A minibinder against a flowering plant NAD(P)-binding protein

The surface covered by the starting binder lay on an NAD(P)-binding domain-containing protein from Mesangiospermae. It comprised the largely nonpolar face of a helix, the loop leading into it, and neighbouring helices that contributed aromatic and aliphatic side chains. Every structure and binding outcome described here was computed, and none was measured.

Target sequence: MVHPEGRLGEAPRPELREHGRISGACFDAARGITPGLKVRGTDYKTTDGTCIRDYIDVTDLVDAHVKALEHAQLHKVGIYNVGTGKGSSVKEFVEACKKATGVDIKVDFLPRRPGDYAEVFSDPSKILRELNWSAQHTNLQESLQVAWRWQKAHRDGYGTTPLVMSS

Starting binder, 83 residues: MPFVNDLDPEEARELRALIRSVTARWLRENGYDPDSGEFRIGARFPVDAEDEDEDFPYPYEDVIRFFDEDEPGEVVIPVRRLQ

In silico complex, binder last:
């Protein structure tokens, strides 16, 4: 279990892999644990200059795993890409985080060196064809809202009943 | 941890544990013994590229390949029914 205060005393995450762990960095900034978020790379050849990735909701991965198990065959290993086929940029991801948290998270955009790939997508055609499975949680803001509500409930420790409900 | 491709290594380990738990429960509910060696259960994520996962002992061809080029990411769902 990750206690919300379990990240207390952690330095802001380094910029080594700015395209991973963005939701955690955004949530830390939204909670005031860090002063903001640093995003490196605004000059990629994409619509808004930031990298584009296919973000796969963990619920969808678990569901795909169960679906593959249902189709398991003797002595065969299924290998599937799990993706939405939908690209989202880092800027779009951060905006979805701002909406999900209701916090205008401070973002510092910094340059990156050339050579990183601008877009990486999953191709889920095999899992759709073979297992009749496709991702169902493809709205970034909705997925982030669920994650944010969970993190807030476990960070503060008072479940779902805020003290101000009688007002 | 909302997204598979946005996890740190600790979150990836937690998700793997969840997958194993969900899979084991499904197996028991369907009359199988998850500890029998009849099934291999696991997942490997892009964040695990440098992390040896002793609980994910699949052959090389079962390993998740995540490319840093324009190739699609791949999350292996290694489910093999042995008998």
């Amino acid at each position: 279990m990750v206690h919300p205060e379990g990240r207390l005393g952690e330095a802001p995450r380094p910029e080594l892999r700015e395209h991973g762990r963005i939701s955690g960095a955004c949530f830390d900034a939204a909670r005031g644990i860090t002063p903001g978020l640093k995003v490196r790379g605004t000059d990629y050849k994409t619509t808004d200059g930031t990298c584009i990735r296919d973000y796969i909701d963990v619920t969808d991965l678990v569901d795909a795993h169960v679906k593959a198990l249902e189709h398991a065959q003797l002595h065969k290993v299924g290998i599937y890409n799990v993706g939405t086929g939908k690209g989202s940029s880092v800027k779009e991801f951060v905006e979805a985080c701002k909406k999900a948290t209701g916090v205008d998270i401070k973002v510092d955009f910094l340059p990156r060196r050339p050579g990183d790939y601008a877009e990486v997508f999953s191709d889920p055609s095999k899992i759709l064809r073979e297992l009749n499975w496709s991702a169902q949680h493809t709205n970034l803001q909705e997925s982030l809202q669920v994650a944010w509500r969970w993190q807030k409930a476990h960070r503060d420790g008072y479940g779902t009943t805020p003290l101000v409900m009688s007002s | 941890m909302p997204f598979v491709n946005d996890l740190d290594p600790e979150e990836a380990r937690e998700l793997r544990a969840l997958i194993r738990s969900v899979t084991a429960r499904w197996l028991r509910e369907n009359g199988y013994d998850p500890d029998s060696g009849e099934f291999r259960i696991g997942a490997r994520f892009p964040v695990d590229a440098e992390d040896e996962d002793e609980d994910f002992p699949y052959p090389y061809e079962d390993v998740i390949r995540f490319f840093d080029e324009d190739e699609p990411g791949e999350v292996v769902i290694p489910v093999r029914r042995l008998q």

The binder's N-terminal loop ran alongside target residues Asp54 to Val58, while its first helix lay across target Val58 to Glu70. Each step made one or more replacements in the template, meaning the best design so far, and was judged against it.

The first step changed binder aspartate 6 to tryptophan, and the variant was predicted to bind far more weakly. The aspartate had hydrogen-bonded to the target backbone from Arg21 to Ser23 and to the Ser23 side chain. With tryptophan, no reliable binding arrangement emerged. A bulky indole probably could not substitute for a compact hydrogen-bond acceptor.

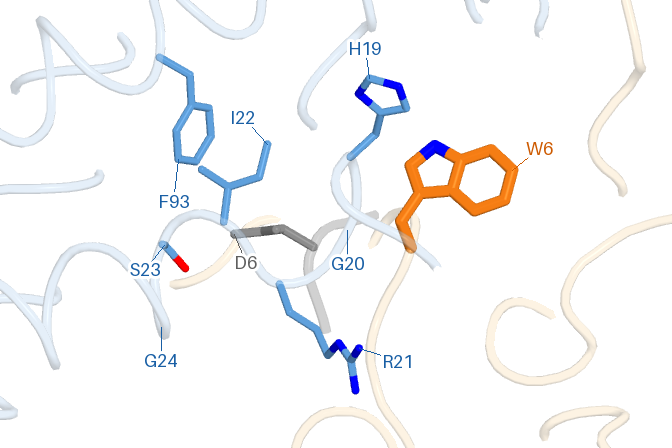
Aspartate 6 to tryptophan, overlaid on the earlier pose near target Arg21, Ile22 and Ser23, with the old side chain gray, the new one orange and target residues blue. Throughout, dashed lines are the polar contacts of just the one model drawn; the description keeps to bonds found in a majority of the models.

Changing phenylalanine 3 to tyrosine and glutamate 71 to leucine gave a poorer predicted binder. Phe3 had nestled among target Tyr55, Ile56, Asp57, Phe93, Leu140, Ser143 and Leu144, whereas Glu71 had no lasting contact. The variant could not be placed with confidence. An added hydroxyl may have suited that largely nonpolar pocket badly, although neither replacement was tested alone.

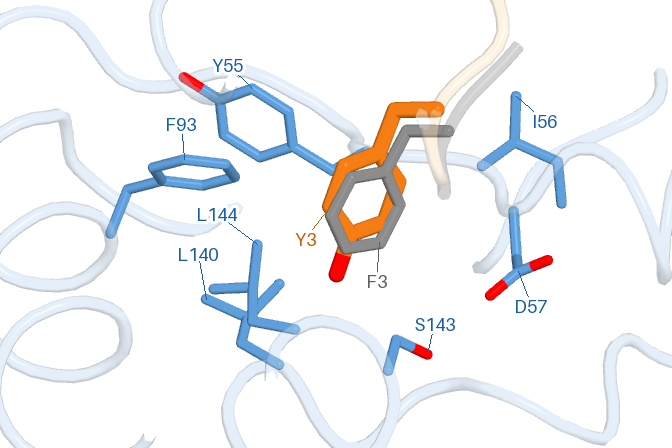
Phenylalanine 3 to tyrosine, with target Tyr55, Phe93, Leu140 and Leu144.

Arginine 80 to glutamate was expected to enhance affinity greatly, and this design became the template. Neither side chain held a steady target contact. The binder shifted, however: its Asp8 formed a salt bridge with target Arg21, its Leu15 reached target Leu61, and its Trp26 reached target Val66. The charge reversal apparently acted indirectly.

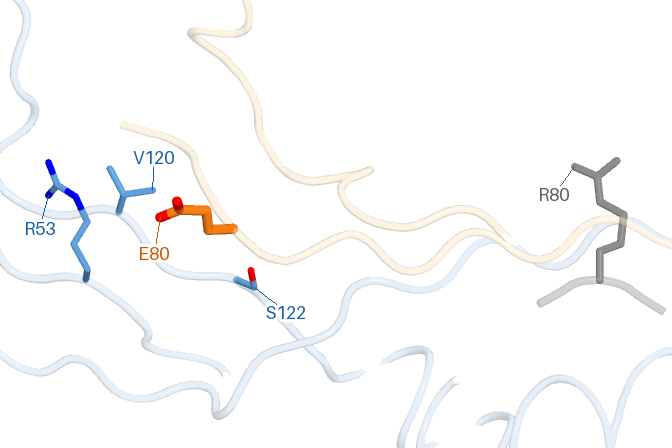
Arginine 80 to glutamate, with the old binder overlaid on the new pose near target Arg53, Val120 and Ser122.

With aspartate 6 changed to tyrosine, the binder was predicted to bind much more weakly. Tyrosine hydrogen-bonded to target Arg53 but gave up the bonds along Arg21 to Ser23, and in the shifted pose binder Asn5 left target Tyr55. As with tryptophan, a ring seemed ill suited to this polar site.

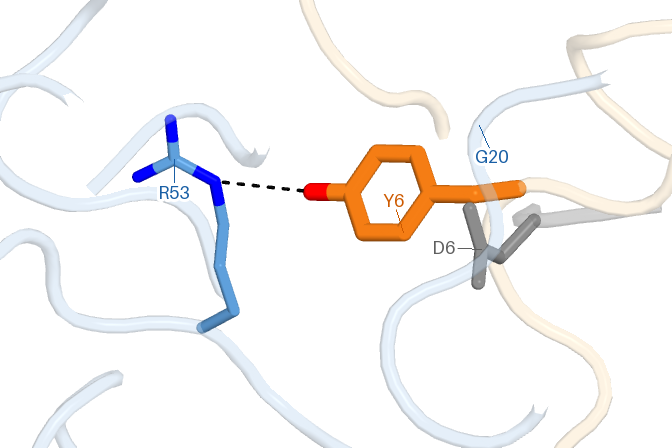
Aspartate 6 to tyrosine, with the old binder overlaid on the new pose near target Gly20 and Arg53.

Alanine 43 to serine, together with valine 75 to alanine, produced a better predicted binder, and both were retained. Ala43 had only grazed target His65, whereas serine hydrogen-bonded to it. Val75 had brushed target Tyr80, whereas Ala75 made a backbone hydrogen bond with target Val82, perhaps because a smaller side chain let the chains approach. Either replacement could have been responsible.

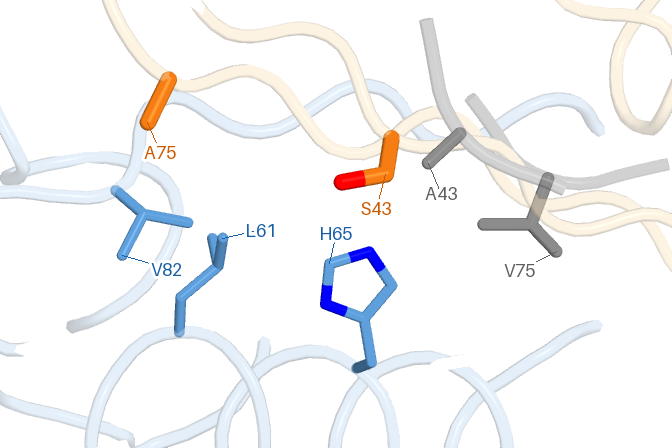
Valine 75 to alanine and alanine 43 to serine, with the old binder overlaid on the new pose near target Leu61, His65 and Val82.

Proline 46 to alanine left predicted affinity essentially unchanged and was not adopted. Neither residue engaged the target consistently, and this binder loop seemed not to need the rigidity of proline.

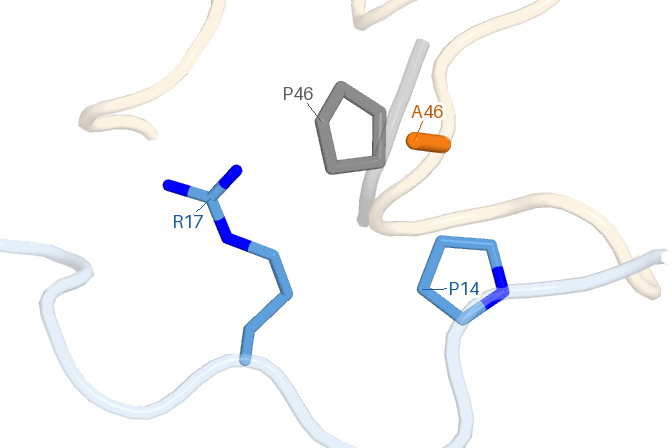
Proline 46 to alanine, with target Pro14 and Arg17.

After aspartate 68 was changed to glutamate, the design was predicted to bind more tightly and became the template. This loop position lacked a stable contact before and after. The pose shifted, bringing binder Asp62 against target Val77 and binder Arg81 against target Gln73, but the contacts did not reveal why one extra methylene helped.

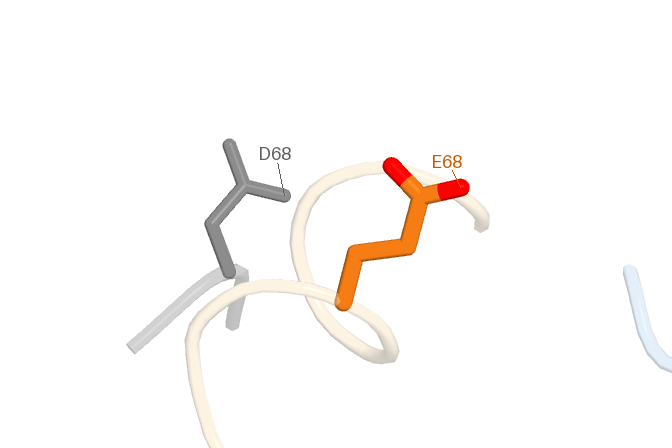
Aspartate 68 to glutamate, with no target residue close enough to draw.

The next step combined isoleucine 19 to serine, tyrosine 60 to aspartate, glycine 73 to tyrosine and isoleucine 77 to leucine, and was expected to reduce affinity sharply. Ile77 had fitted against target Leu61, Ala64, His65 and Val82, with a backbone bond to Tyr80; leucine kept only His65. Binder position 60 lost target Arg7, and position 73 lost its backbone bond to target Asn81. Binder Ser19 traded nonpolar contact with His65 for a hydrogen bond. The losses plausibly added up.

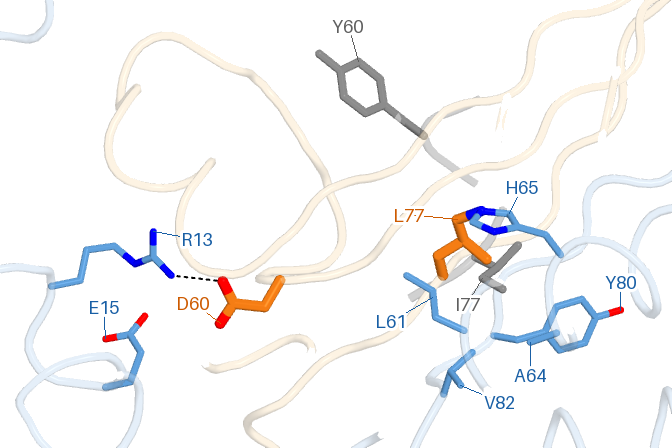
Isoleucine 77 to leucine and tyrosine 60 to aspartate, with target residues including Leu61, Ala64, His65, Tyr80 and Val82.

A better predicted binder came from proline 9 to arginine, tryptophan 26 to histidine, phenylalanine 66 to tyrosine and proline 78 to leucine, all of which were carried forward. His26 preserved tryptophan's contacts with target Val66, Leu69 and Glu70, and Leu78 preserved proline's with target Ile79. Position 9 remained unengaged. Tyr66 let go of Ile79, but as the pose shifted binder Val63 met it and binder Phe67 met target Val77, while the Ser43 bond to target His65 disappeared. The gain could not be traced to one replacement.

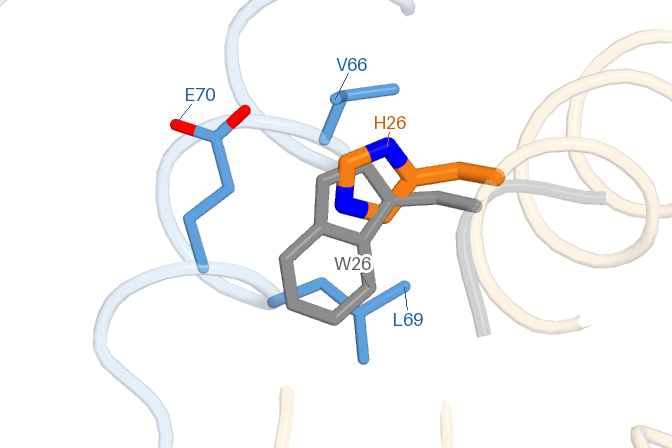
Tryptophan 26 to histidine, with target Val66, Leu69 and Glu70.

Valine 4 to methionine, alanine 49 to glutamate, isoleucine 77 to threonine and leucine 78 to glutamine together made a far poorer predicted binder. Met4 kept the backbone bond to target Ile56 but lost target Val58. Thr77 hydrogen-bonded to target His65 but no longer reached Leu61 or Ala64. Gln78 stayed against target Ile79, and position 49 remained free. Reduced nonpolar coverage was a likely cause.

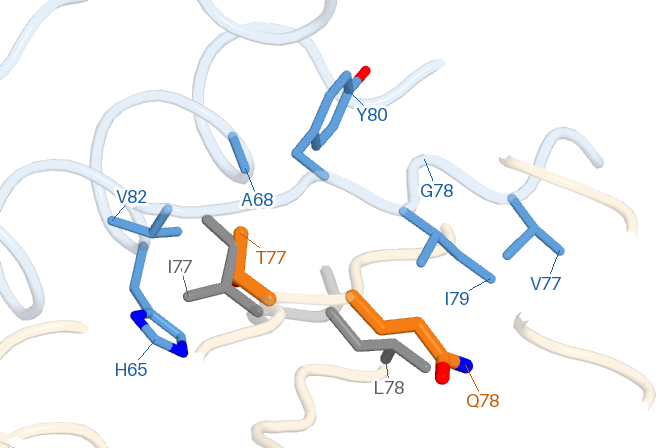
Isoleucine 77 to threonine and leucine 78 to glutamine, with target residues including His65, Ile79, Tyr80 and Val82.

The variant carrying aspartate 6 to threonine, glutamate 10 to valine, glutamate 14 to leucine and phenylalanine 39 to tryptophan was predicted to bind more weakly. Thr6 still bonded to target Ser23 and now touched Tyr55, but lost the backbone bonds to Ile22 and Ser23. Trp39 kept phenylalanine's contacts with target Leu69 and Ala72, and positions 10 and 14 stayed uninvolved. The missing carboxylate at position 6 was a plausible, though unisolated, explanation.

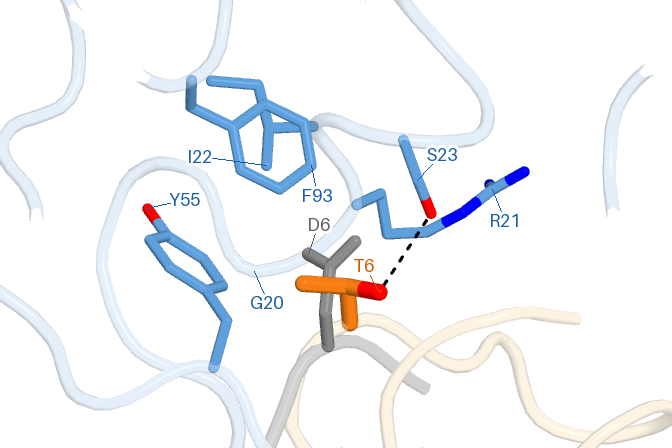
Aspartate 6 to threonine, with target Arg21, Ile22, Ser23 and Tyr55.

Glutamate 38 to proline was expected to reduce affinity. Neither residue had a regular target partner, but nearby binder Gly42 lost its backbone bond to target His65, and other contacts were exchanged. Proline may have constrained the entry into the binder's first strand.

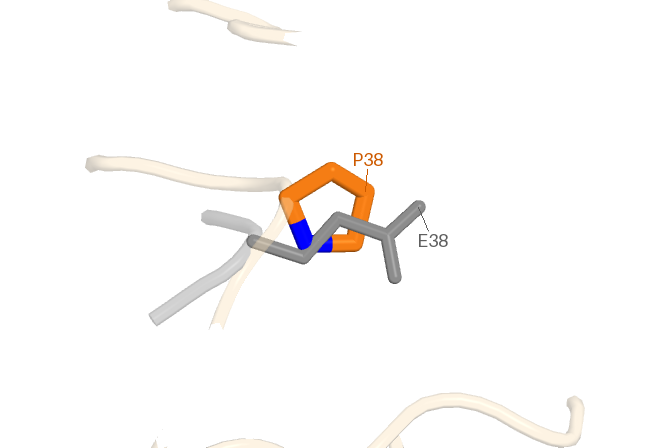
Glutamate 38 to proline, with no target residue close enough to draw.

Predicted binding held about level when glutamate 69 was changed to glycine, and the template stayed. The glutamate had hydrogen-bonded to target Asn81 and rested against target Lys126; glycine did neither. Those contacts were apparently dispensable, or offset by new ones such as binder Ile41 against target His65.

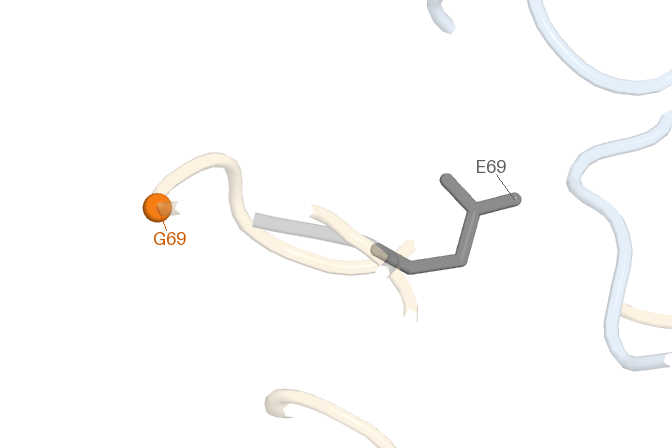
Glutamate 69 to glycine, with the old binder overlaid on the new pose and no target residue close enough to draw.

Isoleucine 77 to proline yielded a poorer predicted binder. Isoleucine had spanned target Leu61, Ala64, His65, Tyr80 and Val82, but in the shifted pose proline only skimmed Gly78 and Ile79. Proline also lacks the amide hydrogen used in strand pairing, which may explain the lost backbone bond to Tyr80.

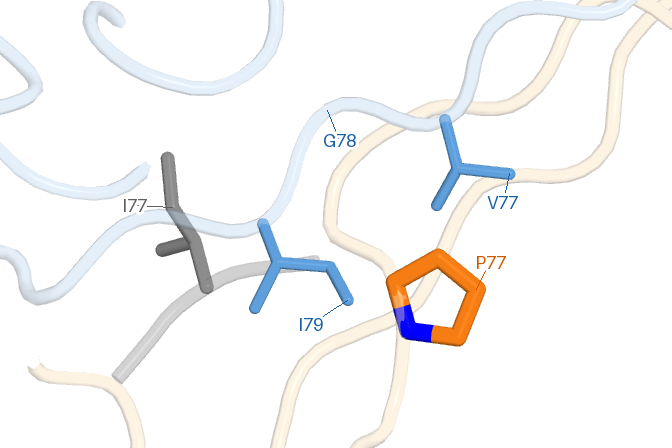
Isoleucine 77 to proline, with the old binder overlaid on the new pose near target Val77, Gly78 and Ile79.

Proline 2 to alanine with leucine 15 to methionine made no appreciable difference to predicted affinity and was set aside. Ala2 lost proline's contacts with target Ser23 and Ala147 but retained the backbone bond to Val58. Methionine covered target Val58 and Leu61 as leucine had, consistent with their similar size and nonpolar character.

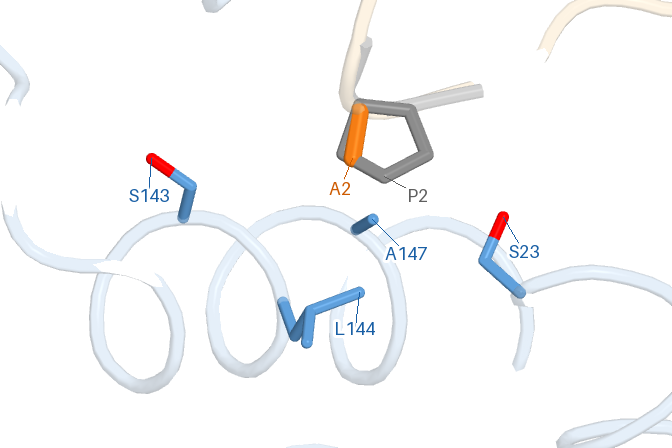
Proline 2 to alanine, with target Ser23, Ser143, Leu144 and Ala147.

When glutamate 14 was changed to arginine and glutamate 71 to arginine, the design was predicted to bind more weakly. Position 14, previously free, made only glancing contact with target Thr161, and position 71 lost its backbone bond to target Asn81. That loss or the added positive charge may have mattered.

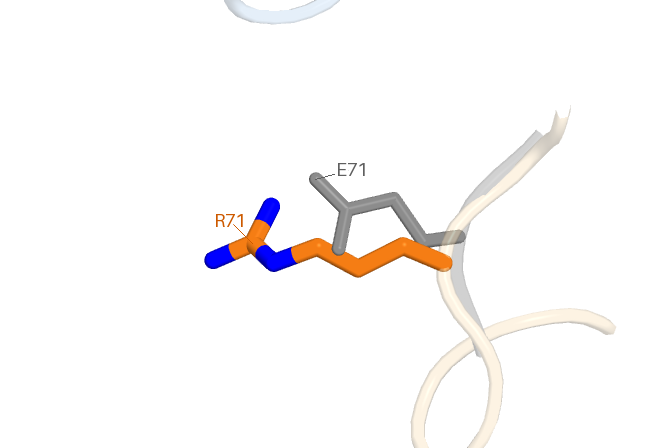
Glutamate 71 to arginine, with no target residue close enough to draw.

The best design overall was the template from the ninth step. It carried Arg9, His26, Ser43, Tyr66, Glu68, Ala75, Leu78 and Glu80, had a confidently modelled interface, and was predicted to bind far more tightly than the starting binder.

Final binder: MPFVNDLDREEARELRALIRSVTARHLRENGYDPDSGEFRIGSRFPVDAEDEDEDFPYPYEDVIRYFEEDEPGEAVILVERLQ

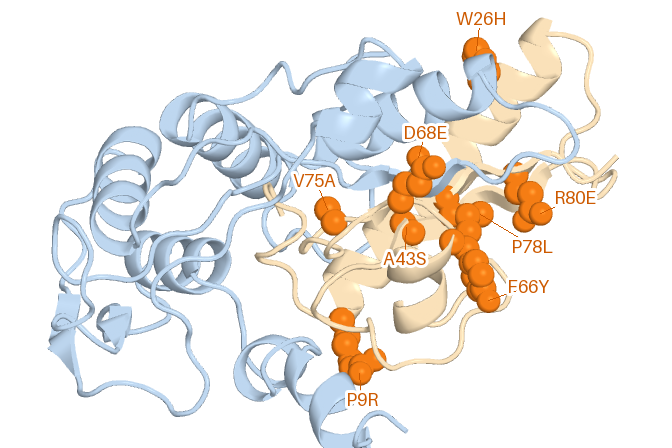
The final complex, with the target pale blue, the binder pale orange and side chains differing from the start as orange spheres.

For this target, the predictions favored a binder with phenylalanine at position 3 in the pocket by target Phe93 and Leu144, valine at 4 against target Ile56, Val58 and Leu61, and aspartate at 6 bonding to target Ile22 and Ser23. They favored isoleucine at 77, in a strand paired with target Gly78 to Val82, although the evidence for positions 3 and 4 came only from combined replacements. The target helix was best covered by mostly nonpolar side chains, with leucine or methionine serving at binder position 15 and histidine accommodated at 26. Glutamate was preferred at binder positions 68 and 80, for reasons direct contacts did not explain. The predictions argued against aromatic rings at position 6, proline at 38 or 77, and combinations that exchanged nonpolar coverage for a hydrogen bond to target His65.